# Building a minibinder around a bacterial protein's arginine

An arginine stands in the middle of this binding site, flanked on its strand by a lysine and a second arginine, with a hydrophobic patch nearby. The target is a bacterial gamma carbonic anhydrase family protein, and its partner is a 93-residue minibinder. Every structure and outcome here is computed, with predicted interfaces standing in for laboratory measurements.

Target: MIISFKDNTPIIGKHVYIAPTAVVIGNVTIEDGASVWFNAVIRGDLAPVTIGKNTNVQDNCTIHTDAGMPARLYDSVTVGHNAVIHGCTIESNCLIGINAVVLNGACVKTGSIVAAGSVVKTNQIIGPNALAAGIPAQVKRRLAANAHERFNQPVNNYRMLSREYLGDASDDADGVQTTG

Starting binder: MSLEEIFEKVAEFVKEQIEAGAKAALEVMYEDGVYIVNIVVPDNVTISDDELQALALSYVRNELGIKNVEVYVLRESEERLAFGDEANELREI

Folding the sequences together gives this model.
């Protein structure tokens, strides 16, 4: 469900799957190839929310903001089931684990993993290329710069699933007009 | 000192700190001027993460003479919460 709030209507890119029970409200931009799954709530009513290319926001996720504290998810991010992303930045190629919480002003830098069930505190910086776990999250392992090539399987999987839900597998056009 | 020499010496050191036969894993990398040592231990190893980290850091800095180093200690269950069954370039020791 796409909902306008005040003068802001969500801007949805090409090849974006939004599940019927997902709710996307207000000042939200979702870039090409991203997906938003069942019962997710993305609410850009206090500050903007941006969702980068090919990012998947899985079932029951909450993405919200506070005034002056936008939520920015860059490209190829996985936001695991039931995660809460609140007023923070998630850079490209990050994996946010199932049931994880990322609070206002935090930054999860490129190539990082927040383990399932962890809480990243307000203004906390994770990474780049780090595995953080716990409540509160602590860096438990430093990752190689290319580690995301191994843990980004959900990005590819959700891109394939979203195409199936959209019903464009026979066309496979990335916004290029075809005769099919 | 090569990354393989560091790996071998740290592996021997870590084995001395944990229960005989415990299956730990180790990764040694060099990134942006810093040596990085990742140590993964079974959940039932009795030394605490903080103590093992401190001992390994001291060993690398003081015995191996490598001052620009970071050491991280992780339990197998924490690894699984992040990667499931996949691991980085970790090698059993």
């Amino acid at each position: 469900m796409i909902i306008s709030f005040k003068d802001n209507t969500p801007i949805i890119g090409k090849h974006v799957y939004i599940a019927p029970t997902a709710v996307v409200i207000g000042n939200v931009t979702i870039e090409d190839g991203a997906s938003v799954w069942f019962n997710a709530v993305i609410r850009g009513d206090l500050a903007p929310v941006t969702i980068g290319k090919n990012t998947n926001v899985q079932d029951n996720c909450t993405i919200h903001t506070d005034a002056g504290m936008p939520a920015r998810l860059y490209d190829s991010v996985t936001v695991g089931h039931n995660a809460v992303i609140h007023g923070c930045t998630i850079e490209s190629n990050c994996l946010i684990g199932i049931n994880a919480v990322v609070l206002n002003g935090a930054c999860v830098k490129t190539g990082s993993i927040v383990a399932a069930g962890s809480v990243v505190k307000t203004n906390q910086i994770i990474g780049p290329n780090a595995l953080a776990a716990g409540i509160p999250a602590q860096v438990k392992r430093r990752l190689a710069a290319n580690a995301h090539e191994r843990f980004n399987q959900p990005v590819n999987n959700y891109r394939m699933l979203s195409r199936e839900y959209l019903g464009d597998a026979s066309d496979d056009a990335d916004g290029v007009q075809t005769t099919g | 000192m090569s990354l393989e020499e560091i790996f071998e010496k740290v592996a021997e050191f870590v084995k001395e700190q944990i229960e005989a036969g415990a299956k730990a894993a180790l990764e040694v990398m060099y990134e942006d001027g810093v040596y990085i040592v990742n140590i993964v231990v079974p959940d039932n190893v009795t030394i605490s993460d903080d103590e093992l980290q401190a001992l390994a850091l001291s060993y690398v800095r003081n015995e191996l003479g490598i001052k620009n180093v970071e050491v991280y200690v992780l339990r197998e269950s924490e690894e699984r919460l992040a990667f499931g069954d996949e691991a980085n370039e970790l090698r059993e020791i």

The central arginine is the target's Arg141, between Lys140 and Arg142. The binder faces it with three strands and its third helix. Each mutant is made from the best design so far and compared with it. Residues numbered below 94 here are the binder's, and the rest are the target's.

## 1. p.Asp49Arg + p.Glu86Asn

The binder's Asp49 forms a salt bridge with target Lys140, while Glu86 only grazes Arg150. The prediction for this pair is a far worse binder. No reliable pose emerges, so the new contacts are unknown, but an arginine facing a lysine plausibly turns attraction into repulsion.

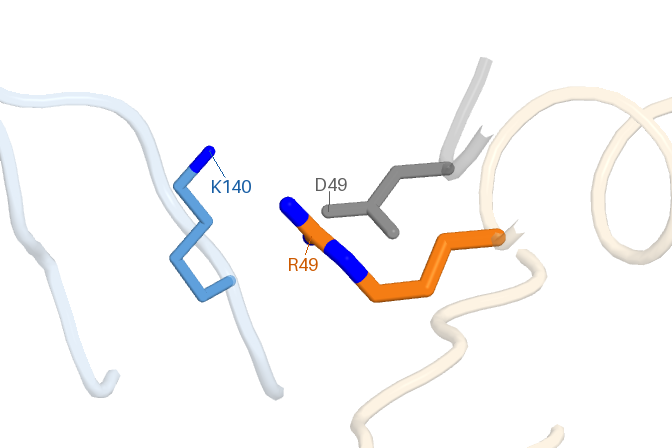
Position 49 in p.Asp49Arg near Lys140, with the old side chain gray, the new one orange and the target blue. Throughout, dashed lines are the polar contacts of just the one model drawn; a bond that most other predictions lack is treated as absent in the text.

## 2. p.Glu70Lys + p.Tyr72Phe

On the binder's third strand, Glu70 pairs with Arg142 and Tyr72 lies across target residues Val139 through Arg142. Our model suggests that these edits hinder recognition of the target. Phe72 keeps the packing, but Lys70 puts positive charge beside Arg142, and the Asp49 salt bridge disappears. Charge reversal is the likelier culprit.

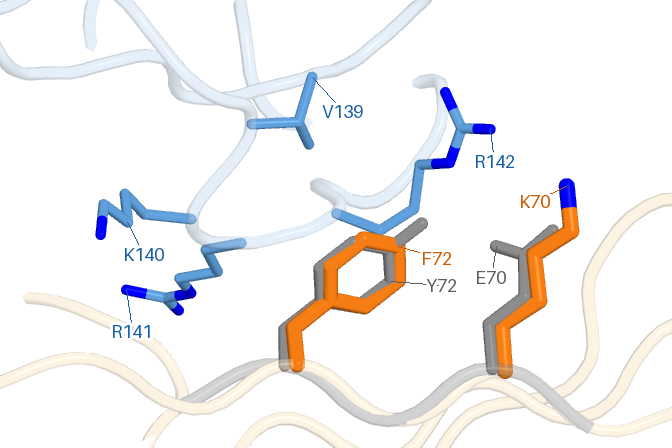
Edits p.Glu70Lys + p.Tyr72Phe beside target Val139 through Arg142.

## 3. p.Val73Ile + p.Glu79Met

Val73 brushes Lys140, and Glu79, in the third helix, forms a salt bridge with Arg141. This variant is predicted to bind more strongly and becomes the best design so far. The contacts don't explain why: Ile73 stays peripheral, Met79 finds no steady partner, and Phe83 loses its packing on Ile113, Leu131 and Leu143.

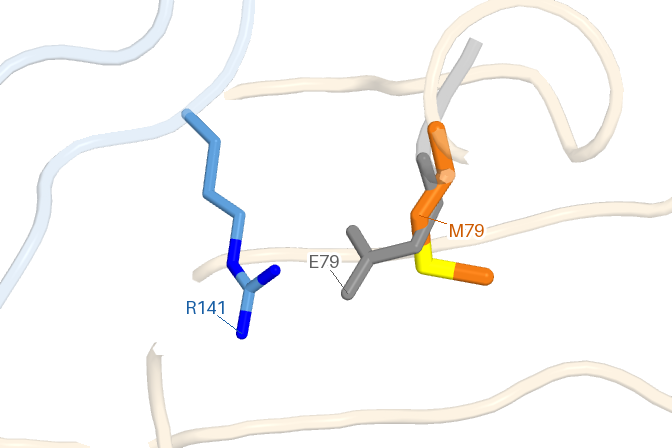
Edit p.Glu79Met beside target Arg141.

## 4. p.Leu74Gly

Leu74, on the third strand, rests against Lys140 and Arg141. The computed verdict is a better binder, so the edit is carried forward.

Gly74 hardly reaches Lys140, and Tyr72 lets go of that lysine. However, Glu78 now packs on Ala133, Met79 on Leu131 and Phe83 on Ile113. Removing the side chain seems to let the third helix settle against the hydrophobic patch.

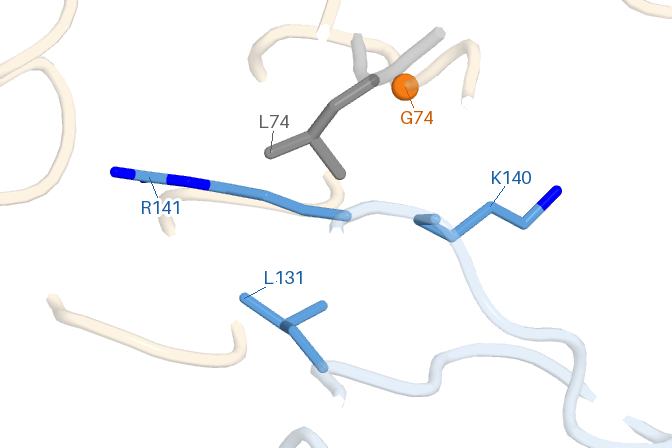
Edit p.Leu74Gly with target Leu131, Lys140 and Arg141.

## 5. p.Ile73Val + p.Met79Val

Ile73 skims Lys140, while Met79 now lies against Leu131 and Arg141. Our model suggests that these valines impair recognition.

Val73 remains marginal. Val79 keeps methionine's partners and adds Lys140 and a backbone hydrogen bond to Arg141. Yet Leu81 loses its backbone hydrogen bond with Ala116, and Ala82 leaves Ala115 and Leu131. A short, branched side chain may seat the helix differently.

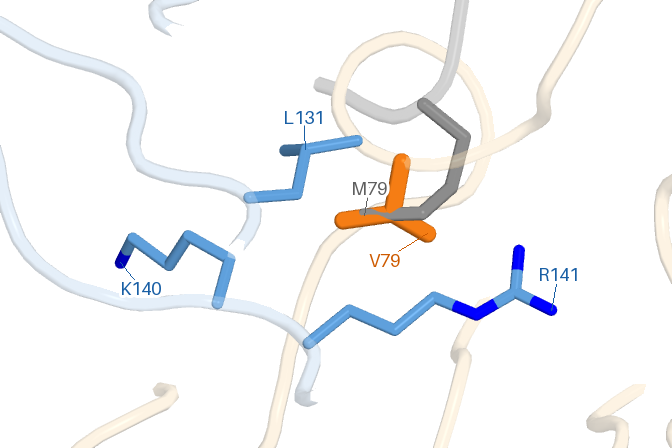
Edit p.Met79Val with target Leu131, Lys140 and Arg141.

## 6. p.Asp49Glu + p.Leu81Phe

Asp49 pairs with Lys140, and Leu81 holds Ala116 through packing and a backbone-to-backbone hydrogen bond. This variant is expected to bind far less strongly.

Glu49 preserves the salt bridge, but Phe81 moves to Leu95 and Ile113. Ala82 loses Ala115, and Phe83 loses Ile113 and Phe151. The bulky ring probably displaces the helix.

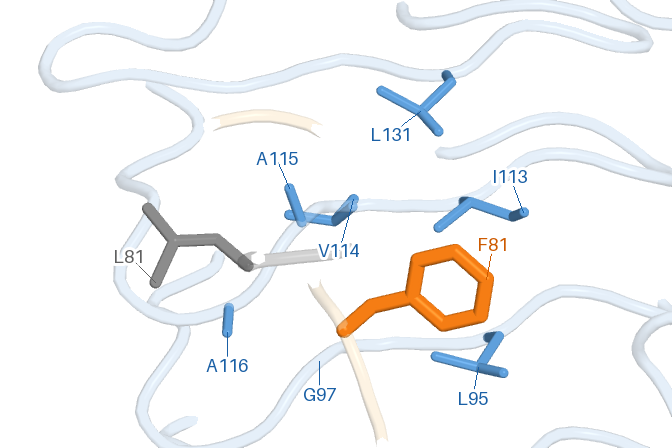
Edit p.Leu81Phe near target Leu95, Ile113, Ala116 and Leu131, with the old binder overlaid on the new pose.

## 7. p.Ala20Lys

Ala20 sits in a binder loop with no lasting target contact. The prediction is a roughly neutral change, and it isn't kept. Lys20 finds no partner either, so its charge is presumably too distant to matter.

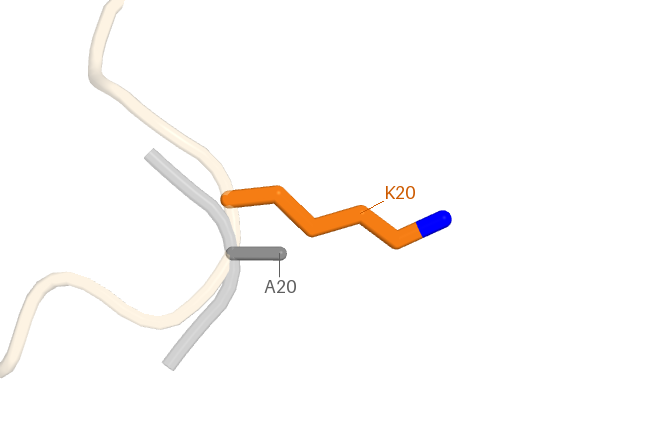
Edit p.Ala20Lys, with no target residue near enough to draw.

## 8. p.Asn38Trp + p.Gly74Asp

Asn38, on the second strand, packs on Arg141 and hydrogen bonds to the backbone of Arg142. Gly74 just brushes Lys140. Our model suggests that the pair severely hinders recognition, leaving no trustworthy pose. Both edits add bulk beside the target's basic strand, so crowding is a reasonable guess.

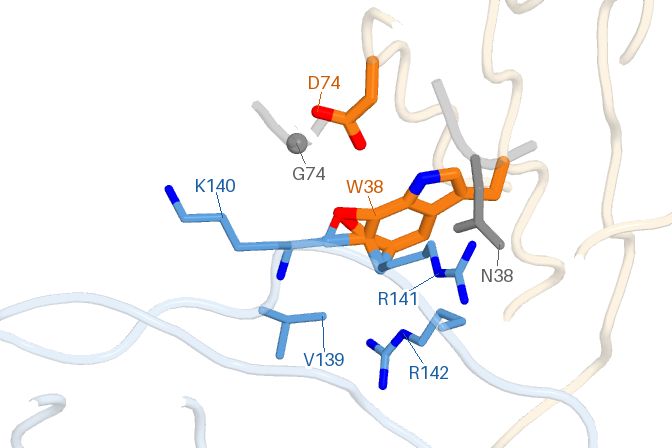
Edits p.Asn38Trp + p.Gly74Asp beside target Val139 through Arg142.

## 9. p.Asn38Gln + p.Tyr72Trp

Asn38 grips Arg141 and the Arg142 backbone, while Tyr72 covers Val139 and both arginines. This variant is predicted to bind much less strongly. Both replacements keep those contacts, and Phe83 even gains Arg141, so the contacts leave the drop unexplained.

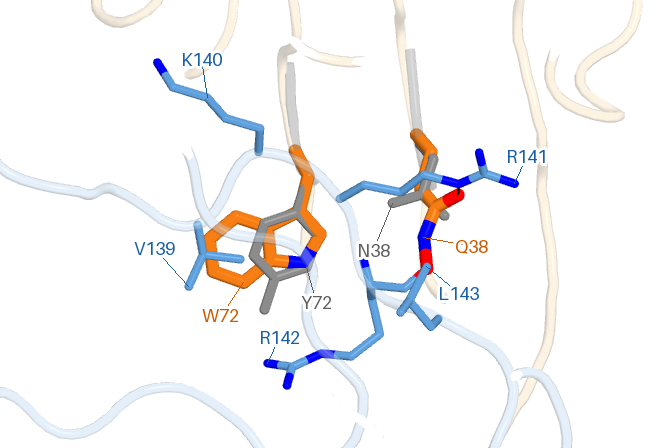
Edits p.Asn38Gln + p.Tyr72Trp beside target Val139 through Leu143.

## 10. p.Ile73Tyr + p.Leu90Lys

Ile73 grazes Lys140, and Leu90, in the binder's tail, packs on Arg141. The computed result is a far worse binder. Tyr73 adds no real contact, and Lys90 scarcely meets Arg141. Trading hydrophobic packing for a like charge probably hurts, though the tyrosine could contribute.

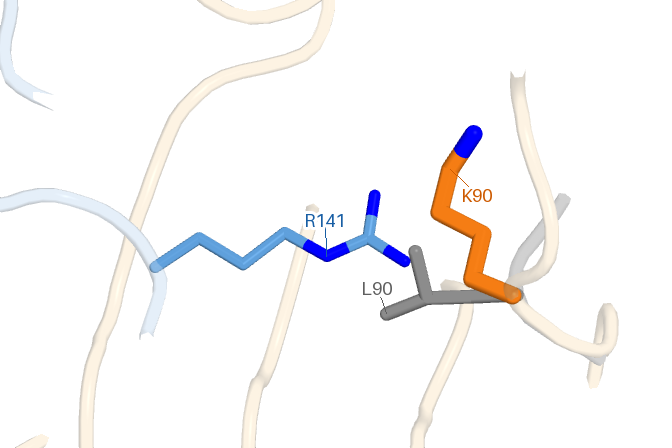
Edit p.Leu90Lys beside target Arg141.

## 11. p.Asp49Tyr + p.Leu81Ser

Asp49 bridges to Lys140, and Leu81 both packs on and hydrogen bonds to Ala116. Our model suggests that these edits weaken recognition. Tyr49 only skims the lysine, while Ser81 keeps the backbone bond without the packing. Either loss could account for the result.

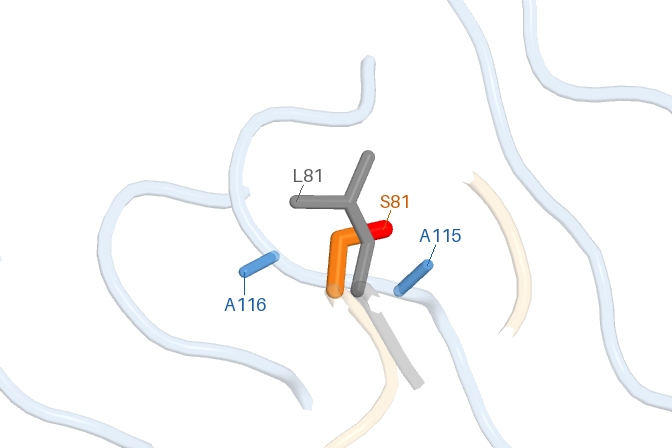
Edit p.Leu81Ser with target Ala115 and Ala116.

## 12. p.Ile73Val + p.Glu92Lys

Ile73 makes glancing contact with Lys140, and Glu92, in the tail, has no steady partner. This variant is predicted to bind more strongly, and both edits are carried forward.

Neither new residue gains a contact, although Phe83 now packs on Arg141. The cause is unclear, but Val73's presence here suggests that Val79 was the problem in mutant 5.

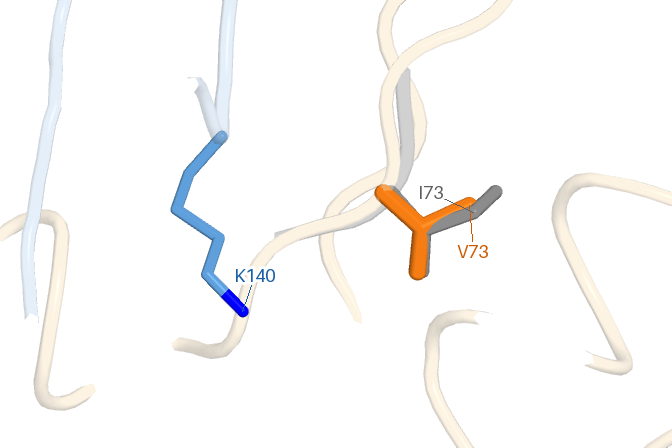
Edit p.Ile73Val beside target Lys140.

## 13. p.Glu78Asp + p.Leu81Gly

Glu78 packs on Ala133 and Lys140 and forms a salt bridge with the lysine, while Leu81 holds Ala116. The prediction is a worse binder.

Asp78 keeps the packing but seems too short for the salt bridge. Gly81 loses steady contact, and Phe83 leaves Arg141. Glycine's flexibility may also loosen the helix.

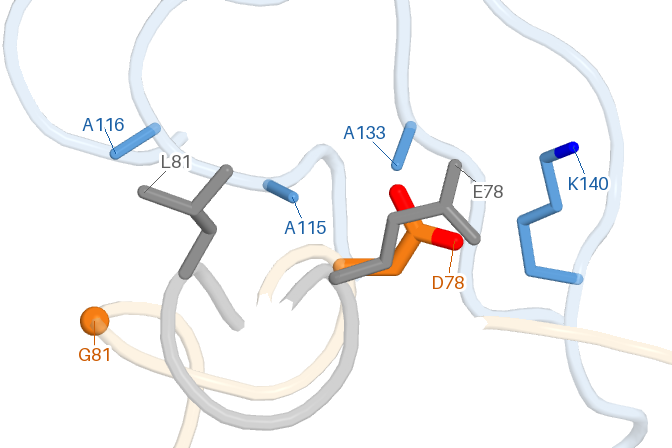
Edits p.Glu78Asp + p.Leu81Gly with target Ala115, Ala116, Ala133 and Lys140.

## 14. p.Glu27Asp + p.Val73Trp

Glu27, on the first strand, forms a salt bridge with Arg141, and Val73 brushes Lys140. Our model suggests that the pair greatly hinders recognition. Asp27 apparently cannot reach the arginine, Trp73 adds bulk without new contact, and Leu81 stops packing on Ala116.

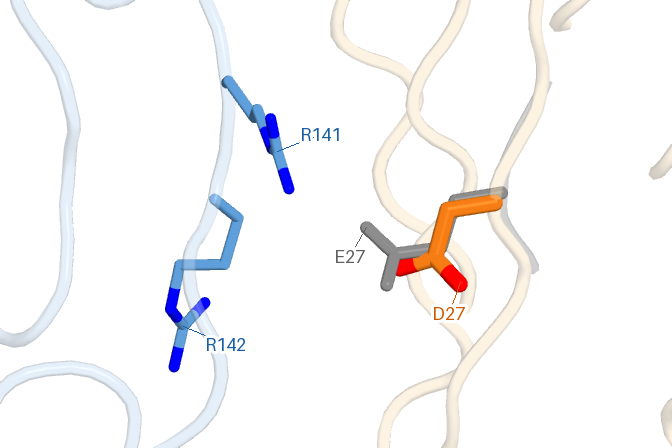
Edit p.Glu27Asp with target Arg141 and Arg142.

## 15. p.Glu78Tyr + p.Leu90Val

Glu78 rests on Ala133 and pairs with Lys140, while Leu90 leans on Arg141. This variant is expected to bind far less strongly. Tyr78 retains the packing but has no charge for a salt bridge, and the shorter Val90 hardly reaches Arg141. Both losses probably matter.

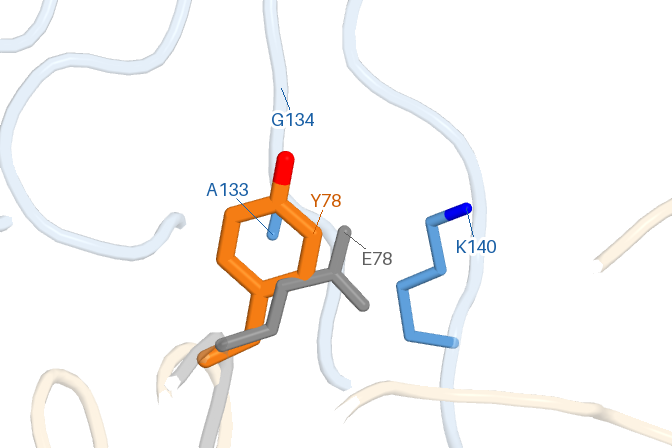
Edit p.Glu78Tyr with target Ala133, Gly134 and Lys140.

## 16. p.Glu78Arg + p.Leu90Phe

The starting contacts are again Glu78 with Ala133 and Lys140, and Leu90 with Arg141. The computed verdict is a far worse binder.

Phe90 still packs on Arg141, but Arg78 only grazes Ala133 and Gly134. Although Phe83 gains Leu143, Met79 leaves Leu131 and Leu81 releases Ala116. Repulsion from Lys140 may push the helix out of place.

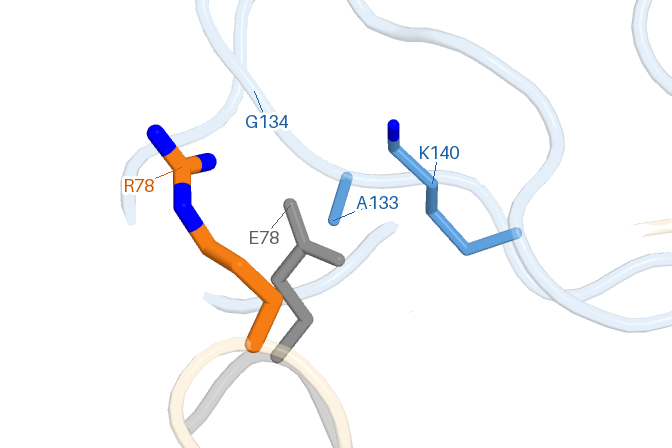
Edit p.Glu78Arg with target Ala133, Gly134 and Lys140.

## What this target wants

The best design overall is mutant 12, which differs from the start by p.Leu74Gly + p.Glu79Met + p.Glu92Lys. It is predicted to bind far better than the start, with a confidently modelled interface.

Final binder: MSLEEIFEKVAEFVKEQIEAGAKAALEVMYEDGVYIVNIVVPDNVTISDDELQALALSYVRNELGIKNVEVYVGRESEMRLAFGDEANELRKI

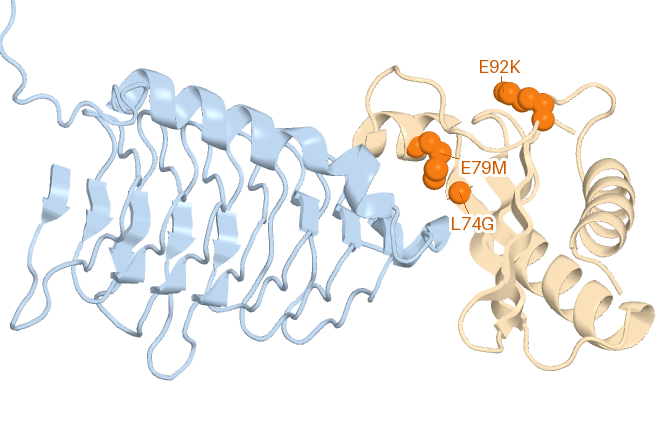
The final complex, with the target pale blue, the binder pale orange and the changed side chains as orange spheres.

Most edits came in pairs, so individual preferences are inferences. The predictions favor acidic binder residues around the target's basic strand: Glu27 for Arg141, Asp49 and Glu78 for Lys140, and Glu70 for Arg142. Glutamate's reach appears to matter at 27 and 78. Asn38 supplies a hydrogen bond to the target backbone, while Tyr72 and Leu90 pack against Arg141.

For the hydrophobic patch, they favor a closely seated third helix, with Met79 and Ala82 on Leu131, Leu81 on Ala116, and Phe83 among Ile113, Leu131 and Phe151. Glycine at 74, the only improvement isolated by a single edit, seems to make room for this.

They disfavor positive charge at 49, 70, 78 and 90, larger side chains at 38, 72 and 74, aromatic rings at 73, and either shrinking or enlarging Leu81.